# A minibinder on the strand edge of phytanoyl-CoA dioxygenase domain-containing protein 1

The binder covers a beta strand of its target, together with neighbouring strands and loops that present a mix of aromatic, aliphatic and charged side chains. The target is phytanoyl-CoA dioxygenase domain-containing protein 1 from Boreoeutheria. All structures and binding effects described here are computed, not measured.

Target sequence: MQALARSLGLQMPVVLQSMYIFKQPHFGGEVSPHQDASFLYTEPLGRVLGMWIAVEDATLGNGCLWFIPGSHTSGVSRRMIRAPAGSVPCTSFLGSEPIRDNRLFVPTPVRRGTLVLIHGEVVHKSEQNLSDQSRQAYTFHLMEAADTVWSPENWLQPTAELPFPPLYT

Starting binder, 73 residues: RFYERILKSKPPMSKASLKKYKKVLKKISKRLGTEFKIVKKDEYGLLVEDEQGRLRVLLYDPEFNQYFLYLNQ

Co-folded model of the target and the binder:
């Protein structure tokens, strides 16, 4: 992981979050079109990189990723922010997700063990898992912290007890 | 903490949901090669502990219709 980040020219990458995704057989639902930077907003934009590792083959049948090529160049369509204290729900959106032509999406099936790099502003989705097999993935989001402001309006915030750990040791 | 609140839009937990969480946890355990102990079940999901003593949260997110095991830290 560190060698790849160095080859990409990241100076001070931090780990924003990491999670293991389990898309269940038959019923694991679609993930609607989105941009990760809508949830992980920085100033300037362009500082967030997703790393998505196929733990199993990702296919058209089990819900592989789909991307709109070039969609990373126009900023984000919306931002998720913390709602005012005491609000339900605890988040809201500034802006809205546009309806996009489904024909713009390109499927990205990959073999087990493939790493997919996801630009923070690229539009992507996944379809329902219609297969008998789970689709599992290991994911990380990195931020280049050099000359970057993490938005105080993001729902995800570091604390002294749970800082965003540096990637480089 | 914050990601638990934002991923939760409906009460997800029932006896049927708990059985589904346990099945998912077992499959994740097999793939990661580690065992998880359920430390706490609450209305938001499962708090589990891996073999290295690290606490993890397993949630079902209805917006994405998937299970997420948060690995922060």
């Amino acid at each position: 992981m560190q060698a790849l980040a160095r080859s990409l020219g990241l100076q001070m990458p931090v780990v924003l979050q990491s999670m293991y995704i389990f898309k269940q057989p038959h019923f694991g639902g679609e993930v609607s079109p989105h941009q990760d930077a809508s949830f992980l907003y920085t100033e300037p934009l362009g500082r967030v990189l997703g790393m998505w590792i196929a733990v199993e083959d990702a296919t058209l049948g089990n819900g592989c990723l789909w991307f709109i090529p070039g969609s990373h160049t126009s900023g984000v369509s919306r931002r998720m922010i913390r709602a005012p204290a005491g609000s339900v729900p605890c988040t809201s959106f500034l802006g809205s997700e546009p309806i996009r032509d489904n024909r713009l999406f390109v499927p990205t099936p990959v073999r087990r063990g493939t790493l997919v790099l996801i630009h923070g502003e690229v539009v992507h989705k996944s379809e329902q898992n219609l297969s008998d097999q789970s689709r599992q993935a290991y994911t990380f989001h990195l931020m280049e912290a050099a000359d970057t402001v993490w938005s105080p309006e993001n729902w995800l915030q570091p604390t002294a007890e749970l800082p965003f750990p540096p990637l480089y040791t | 903490r914050f990601y638990e609140r934002i991923l939760k839009s409906k009460p997800p937990m029932s006896k049927a949901s708990l059985k589904k969480y346990k099945k998912v946890l077992k499959k994740i355990s097999k793939r990661l090669g580690t065992e998880f102990k359920i430390v706490k079940k609450d209305e938001y999901g499962l708090l589990v502990e891996d073999e290295q003593g690290r606490l993890r949260v397993l949630l079902y997110d209805p917006e994405f219709n998937q299970y997420f095991l948060y690995l922060n830290q």

Target residues are always labelled as such, and all others belong to the binder. At the start, the binder's fourth strand and the loop after it pair with the target strand through backbone hydrogen bonds: Y67 with target F22, L69 with target Y20, and L71 with target S18. Its second helix lays V24, K27, I28 and L32 across target F22 and Y20.

Each candidate is made from the best design so far, and its swaps carry forward only if it improves on that design.

## The paired strand and the helix beside it

Q: Is the binder predicted to attach better after V24->F + L69->E?

A: No, it is predicted to attach far less well. Beforehand, V24 rests on target F22 and L69 on target Y20; afterwards, no reliable bound arrangement emerges. A larger ring may crowd the helix contact, and glutamate may pay to bury its charge against an aromatic ring, but either swap could be responsible.

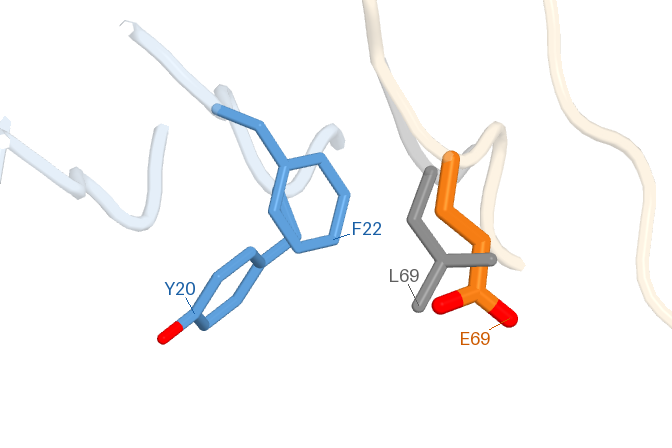
L69->E near target Y20 and F22, with the old side chain gray, the new one orange and target residues blue. Here and below, any dashes link polar atoms that lie close in one sampled model; some don't hold up in repeat predictions, and the text doesn't count them.

Q: Is V24->F + F64->L expected to enhance affinity, reduce it or leave it unchanged?

A: It is expected to reduce affinity sharply. The complex cannot be modelled with confidence. Leucine may cover target V31 less well than F64 does. The recurrence of V24->F also suggests limited room beside target F22, although that swap is not tested alone.

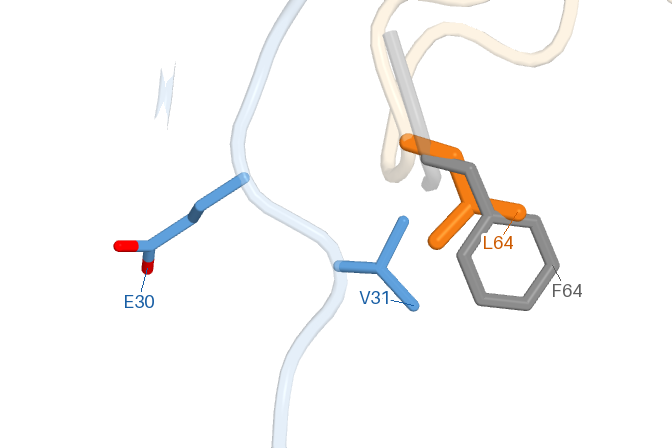
F64->L beside target E30 and V31.

Q: Is the L32->I + L71->F candidate likely to keep, gain or lose binding?

A: It is likely to keep about the same binding, so the starting design stays. I32 still touches target Y20 but loses target Y138. F71 retains leucine's packing against target S18, M19 and Y138 and adds target Y20, without the backbone bond to target S18. Q66 gains a hydrogen bond to the backbone of target G29. These gains and losses may cancel.

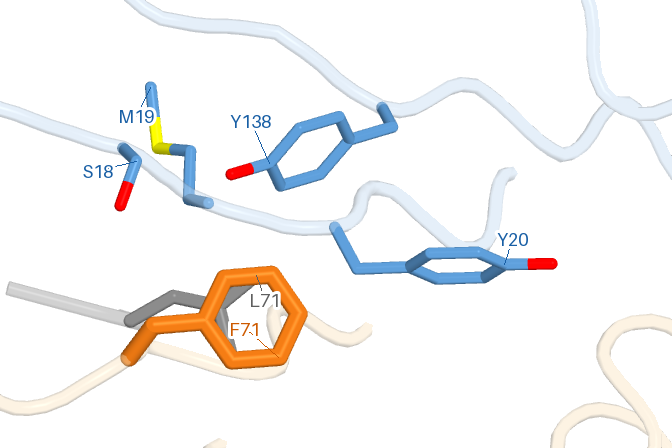
L71->F among target S18, M19, Y20 and Y138.

Q: Does F2->I + Y67->I improve the predicted attachment?

A: No, the predicted attachment weakens. I67 keeps its backbone bond to target F22, but its packing moves from that ring to target Q24, and I28 loses the ring too. Position 2 trades a faint touch on target W155 for contact with target L162, while R5 meets target W155. Uncovering target F22 is a plausible cost.

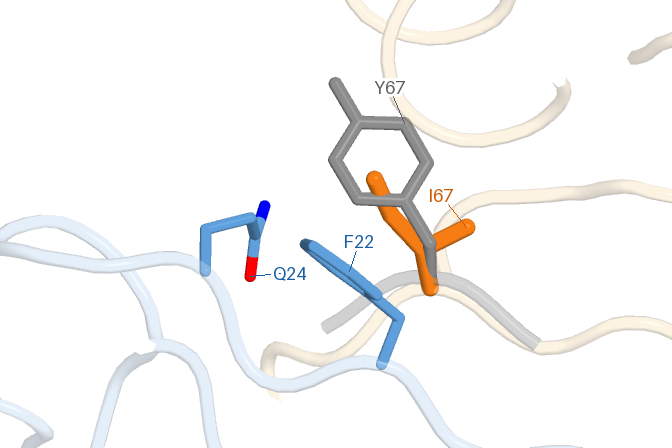
Y67->I beside target F22 and Q24.

Q: How would you categorise the predicted effect of I28->T + L69->F on affinity?

A: The prediction is strongly affinity-reducing, and the binder has no dependable placement. Originally, I28 touches target Y20 and F22, and L69 also touches target Y20. Threonine brings a polar group into this cluster and phenylalanine adds bulk, so either may spoil the fit.

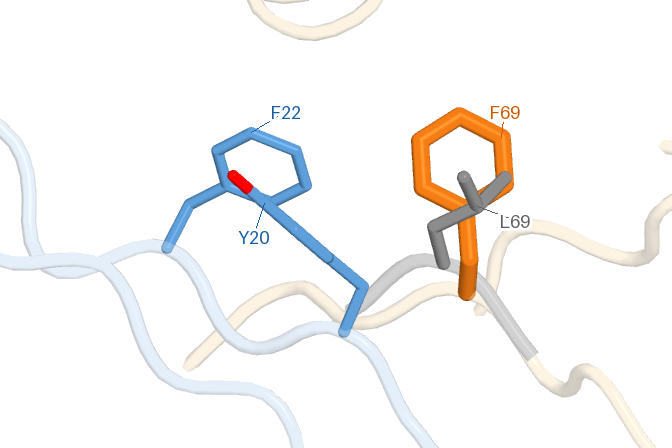
L69->F near target Y20 and F22.

## Charged residues around the strand

Q: Would you expect R31->K + L71->F to keep, gain or lose binding?

A: It is predicted to gain binding and becomes the best design so far, carrying both swaps forward. K31 preserves arginine's packing against target V55 and E56 and its salt bridge to the latter. It adds target Q136 and no longer has a close like-charge encounter with target R112. F71 again reaches target Y20 without the backbone bond to target S18, and Q66 again bonds to target G29. N72 loses its contacts with target Q17 and S18.

Reduced repulsion and broader aromatic packing could both help. The earlier candidate with L71->F also changes position 32, so it cannot separate the two.

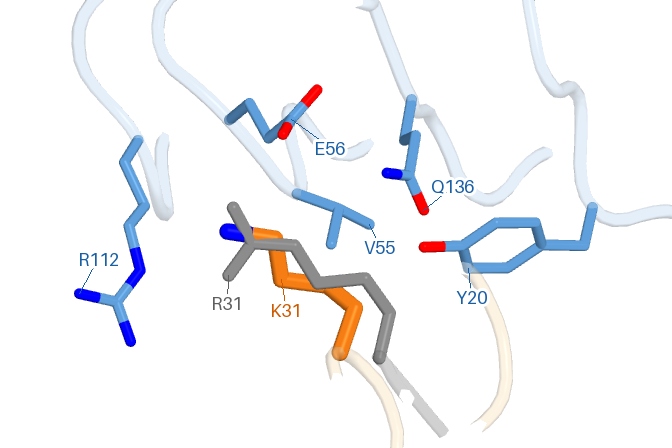
R31->K among target Y20, V55, E56, R112 and Q136.

Q: After F2->I + Q66->E, should the binder attach better than before?

A: No, it is predicted to attach far less well. E66 forms salt bridges with target K23 and R135 and adds contacts with target I21 and V31, but gives up glutamine's hydrogen bond to target G29. I2 loses the contact F2 makes with target W155, the binder shifts, and N65 loses a backbone bond to target Q24. The new charge pairs apparently cannot offset these changes.

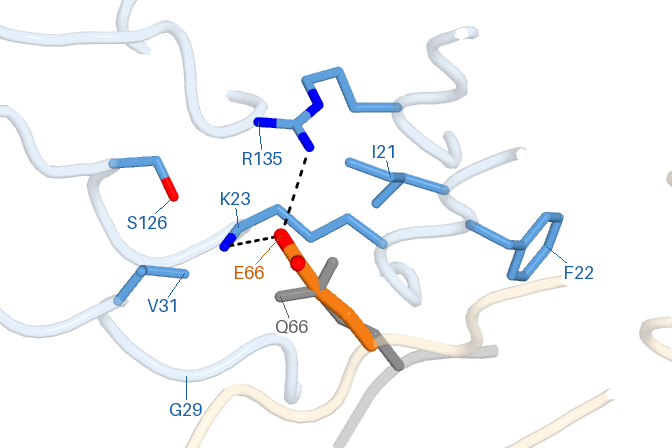
Q66->E with target K23, G29, V31 and R135.

Q: Is K20->V + Q66->E modelled as affinity-enhancing, affinity-reducing or neutral?

A: It is modelled as affinity-reducing. K20 has no stable target partner, and V20 only grazes target Q24. E66 makes the same salt bridges, but positions 64 and 66 lose their hydrogen bonds to target G29, and N65 loses those to target Q24. New packing by F64 and N65 seems insufficient compensation. Unlike glutamine, a charged glutamate side chain cannot donate a hydrogen bond, which may unsettle this region.

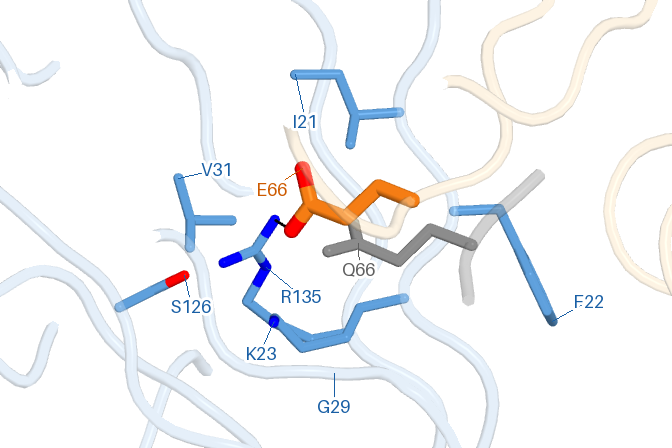
Q66->E near target I21, K23, G29 and R135.

## The aromatic patch and the binder's ends

Q: Is binding likely to be kept, gained or lost with F68->G + F71->H?

A: A large loss is predicted, with no trustworthy bound structure. Glycine removes the ring that lies against target M19 and I21 and tends to destabilise strands. Histidine puts a more polar ring where F71 meets target S18, M19, Y20 and Y138. Either could undermine the pairing.

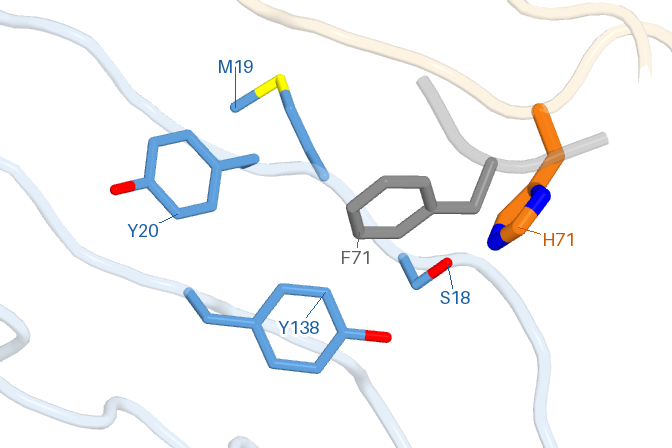
F71->H among target S18, M19, Y20 and Y138.

Q: Does K27->A + I28->L give a better modelled hold on the target?

A: No, the modelled hold is weaker. Both positions keep their partners, target F22 for A27 and target Y20 and F22 for L28, so the local contacts do not explain the result. Farther away, R5, I6 and F64 gain contacts, but the hydrogen bonds from F64 to target G29 and from N65 to target Q24 disappear, which may matter more.

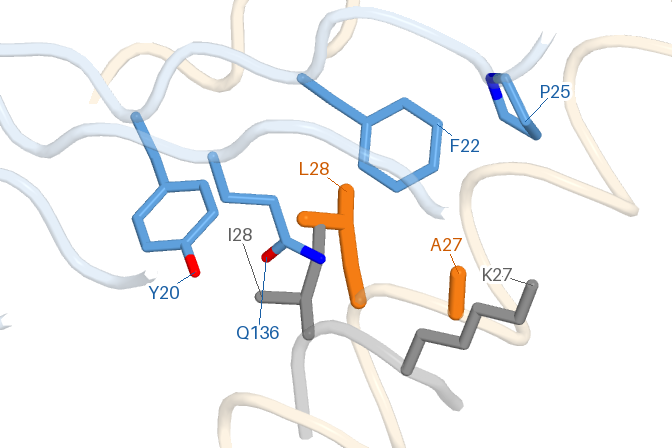
K27->A + I28->L beside target Y20, F22, P25 and Q136.

Q: Which describes I28->V + F71->Y: affinity-enhancing, affinity-reducing or neutral?

A: It is predicted to be strongly affinity-reducing. Although both swaps are conservative, the binder's position becomes uncertain. Valine may underfill the space against target Y20 and F22, while tyrosine's hydroxyl may lack room or a partner near target Y138.

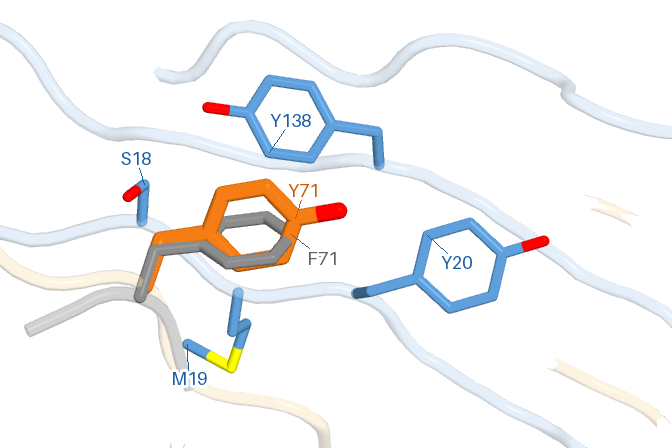
F71->Y among target S18, M19, Y20 and Y138.

Q: Should the Y3->A + Q73->N candidate keep, gain or lose binding?

A: It is expected to lose binding. Position 3 has no lasting target contact before or after, and position 73 exchanges a light touch on target L162 for packing against target P165. These contacts offer no clear explanation.

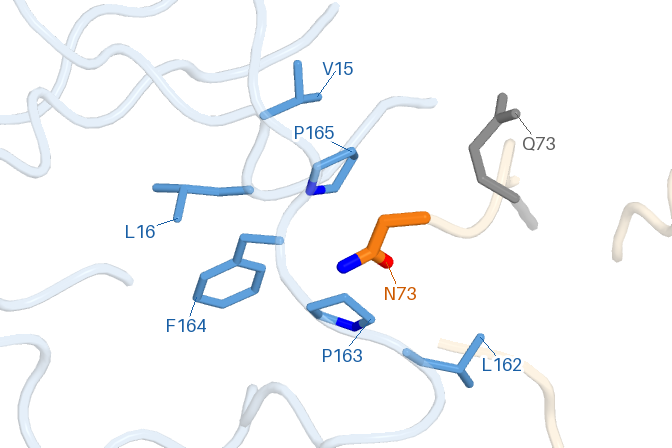
Q73->N near target L162, P163, F164 and P165.

Q: Is attachment expected to improve with I28->W + L32->M?

A: No, it is expected to be far weaker, and no convincing complex forms. Both original side chains lean on target Y20, with I28 also on target F22. Tryptophan may be too large for this space, though methionine's contribution cannot be separated out.

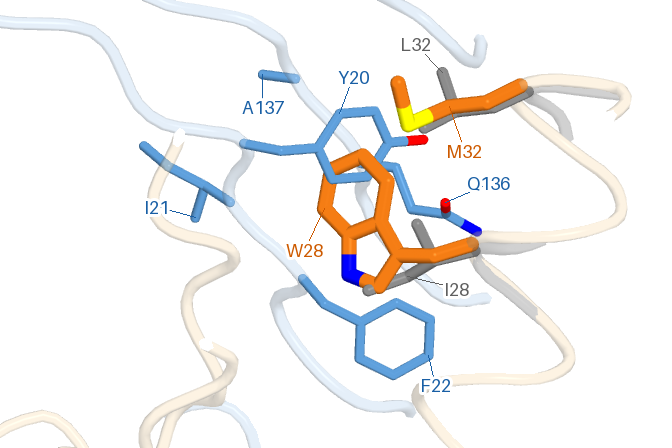
I28->W + L32->M near target Y20, F22 and Q136, with the candidate laid onto the earlier design's pose.

Q: How would you classify the predicted effect of Y3->R + P11->K on affinity?

A: The prediction is strongly affinity-enhancing, and both swaps join the best design so far. Where Y3 has no stable partner, R3 lies against target L162, plausibly using the hydrocarbon part of its long side chain. Position 11 makes no steady contact as either proline or lysine. Q73 gains a hydrogen bond to target Q17, while F68 loses target M19. These modest changes only partly explain so large a gain, and neither swap can take sole credit.

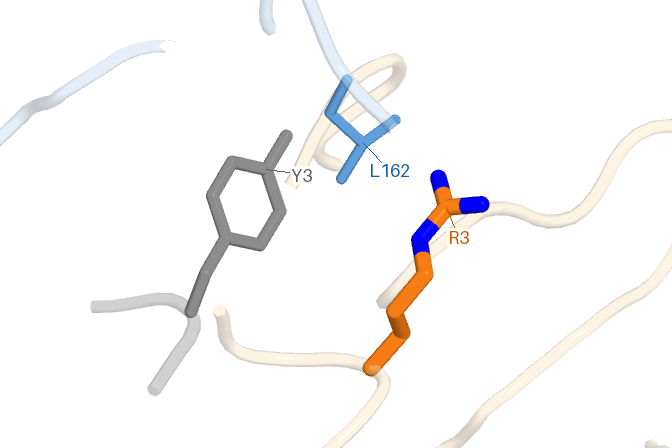
Y3->R beside target L162, with the old binder laid onto the new pose.

## The two faces of the paired strand

Q: Is Q66->E + F68->I expected to keep, gain or lose binding?

A: It is expected to lose binding. E66 again exchanges the hydrogen bond to target G29 for salt bridges with target K23 and R135. Position 68 moves its packing from target I21 to target M19, and Y67 stops packing against target F22. Poorer coverage of the strand may add to the cost.

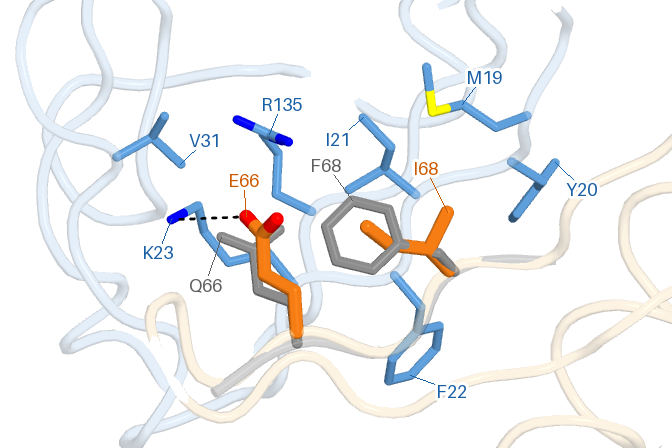
Q66->E + F68->I with target M19, I21, F22, K23 and R135.

Q: Would the binder be predicted to attach better with L59->V + Q66->E?

A: No, it is predicted to attach less well. Position 59, in the third strand, has no persistent target contact in either form. E66 makes its salt bridges, but positions 64 and 66 lose their bonds to target G29. N65 loses its backbone bond to target Q24 and its packing against target F27. Four different partner swaps now accompany Q66->E in weaker predictions, which implicates glutamate without isolating it.

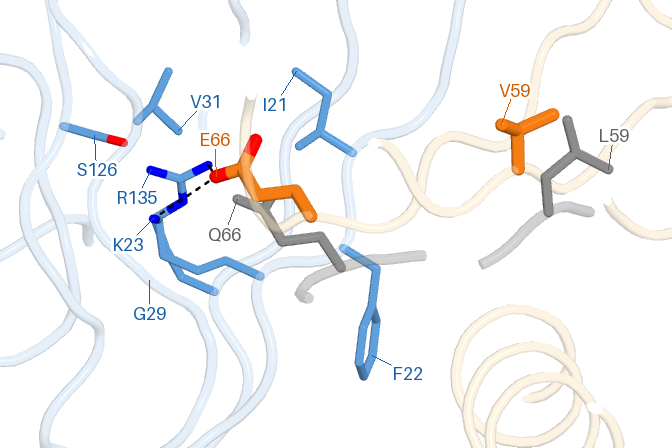
L59->V + Q66->E with target I21, K23, G29, V31 and R135.

Q: Does K31->R + L69->N enhance, reduce or preserve computed affinity?

A: It greatly reduces computed affinity, leaving the binding arrangement unresolved. Asparagine replaces the hydrophobic leucine against target Y20 with a polar amide, and arginine may restore repulsion from target R112. Because the starting design forms a modelled complex with R31, L69->N is the likelier cause.

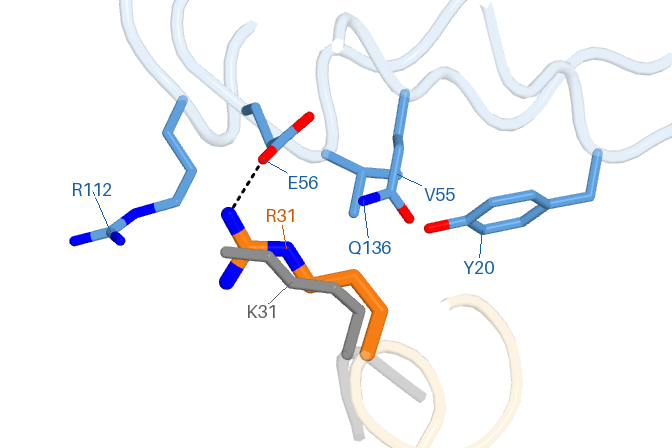
K31->R among target Y20, V55, E56, R112 and Q136.

Q: Would you predict kept, gained or lost binding for F2->I + K27->R?

A: A loss is predicted. R27 rests on target F22 as lysine does, but I2 only brushes target W155, which F2 packs against. R3 also loses target L162, and Q73 loses its bond to target Q17. A loosened first helix is a possible reason, though an effect of K27->R cannot be excluded.

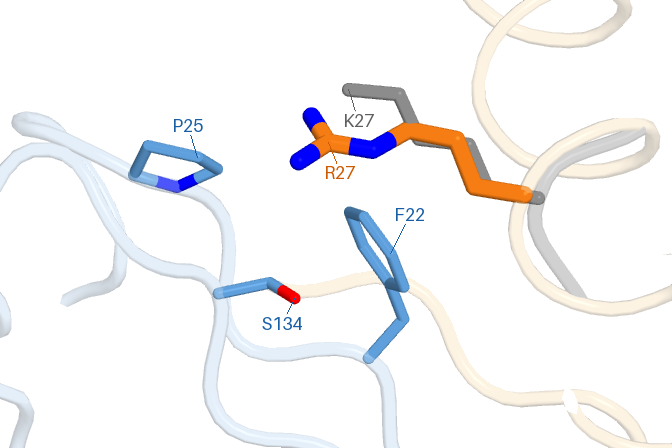
K27->R near target F22, P25 and S134.

## The whole interface

The best design overall carries Y3->R + P11->K + R31->K + L71->F. It is predicted to bind far better than the start, with a confidently modelled interface in which F71 does make the backbone bond to target S18.

Final sequence: RFRERILKSKKPMSKASLKKYKKVLKKISKKLGTEFKIVKKDEYGLLVEDEQGRLRVLLYDPEFNQYFLYFNQ

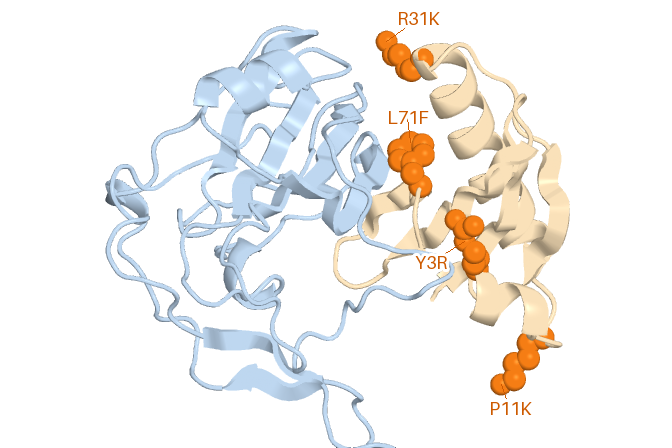
The final complex, with the target pale blue, the binder pale orange and side chains that differ from the start as orange spheres.

The predictions favor a binder that pairs its backbone with target S18, Y20 and F22 and covers the nearby rings with well-fitted, largely hydrophobic side chains. That means aromatic residues at 67, 68 and 71, leucine at 69, and aliphatic V24, I28 and L32 on the helix. Around this core, they favor lysine at 31 beside target E56, and F64, N65 and neutral Q66 to hydrogen-bond with the target loop from Q24 to G29. On the first helix, they favor F2 against target W155 and R3 against target L162, the latter introduced together with K11.

Because every candidate has two swaps, single-position preferences remain inferences. With that caution, the predictions argue against extra bulk at 24, reshaping 28 or 69, removing the rings at 2, 67 or 68, and placing a more polar ring at 71. They also disfavor glutamate at 66, whose salt bridges repeatedly come with the loss of hydrogen bonds to the target loop.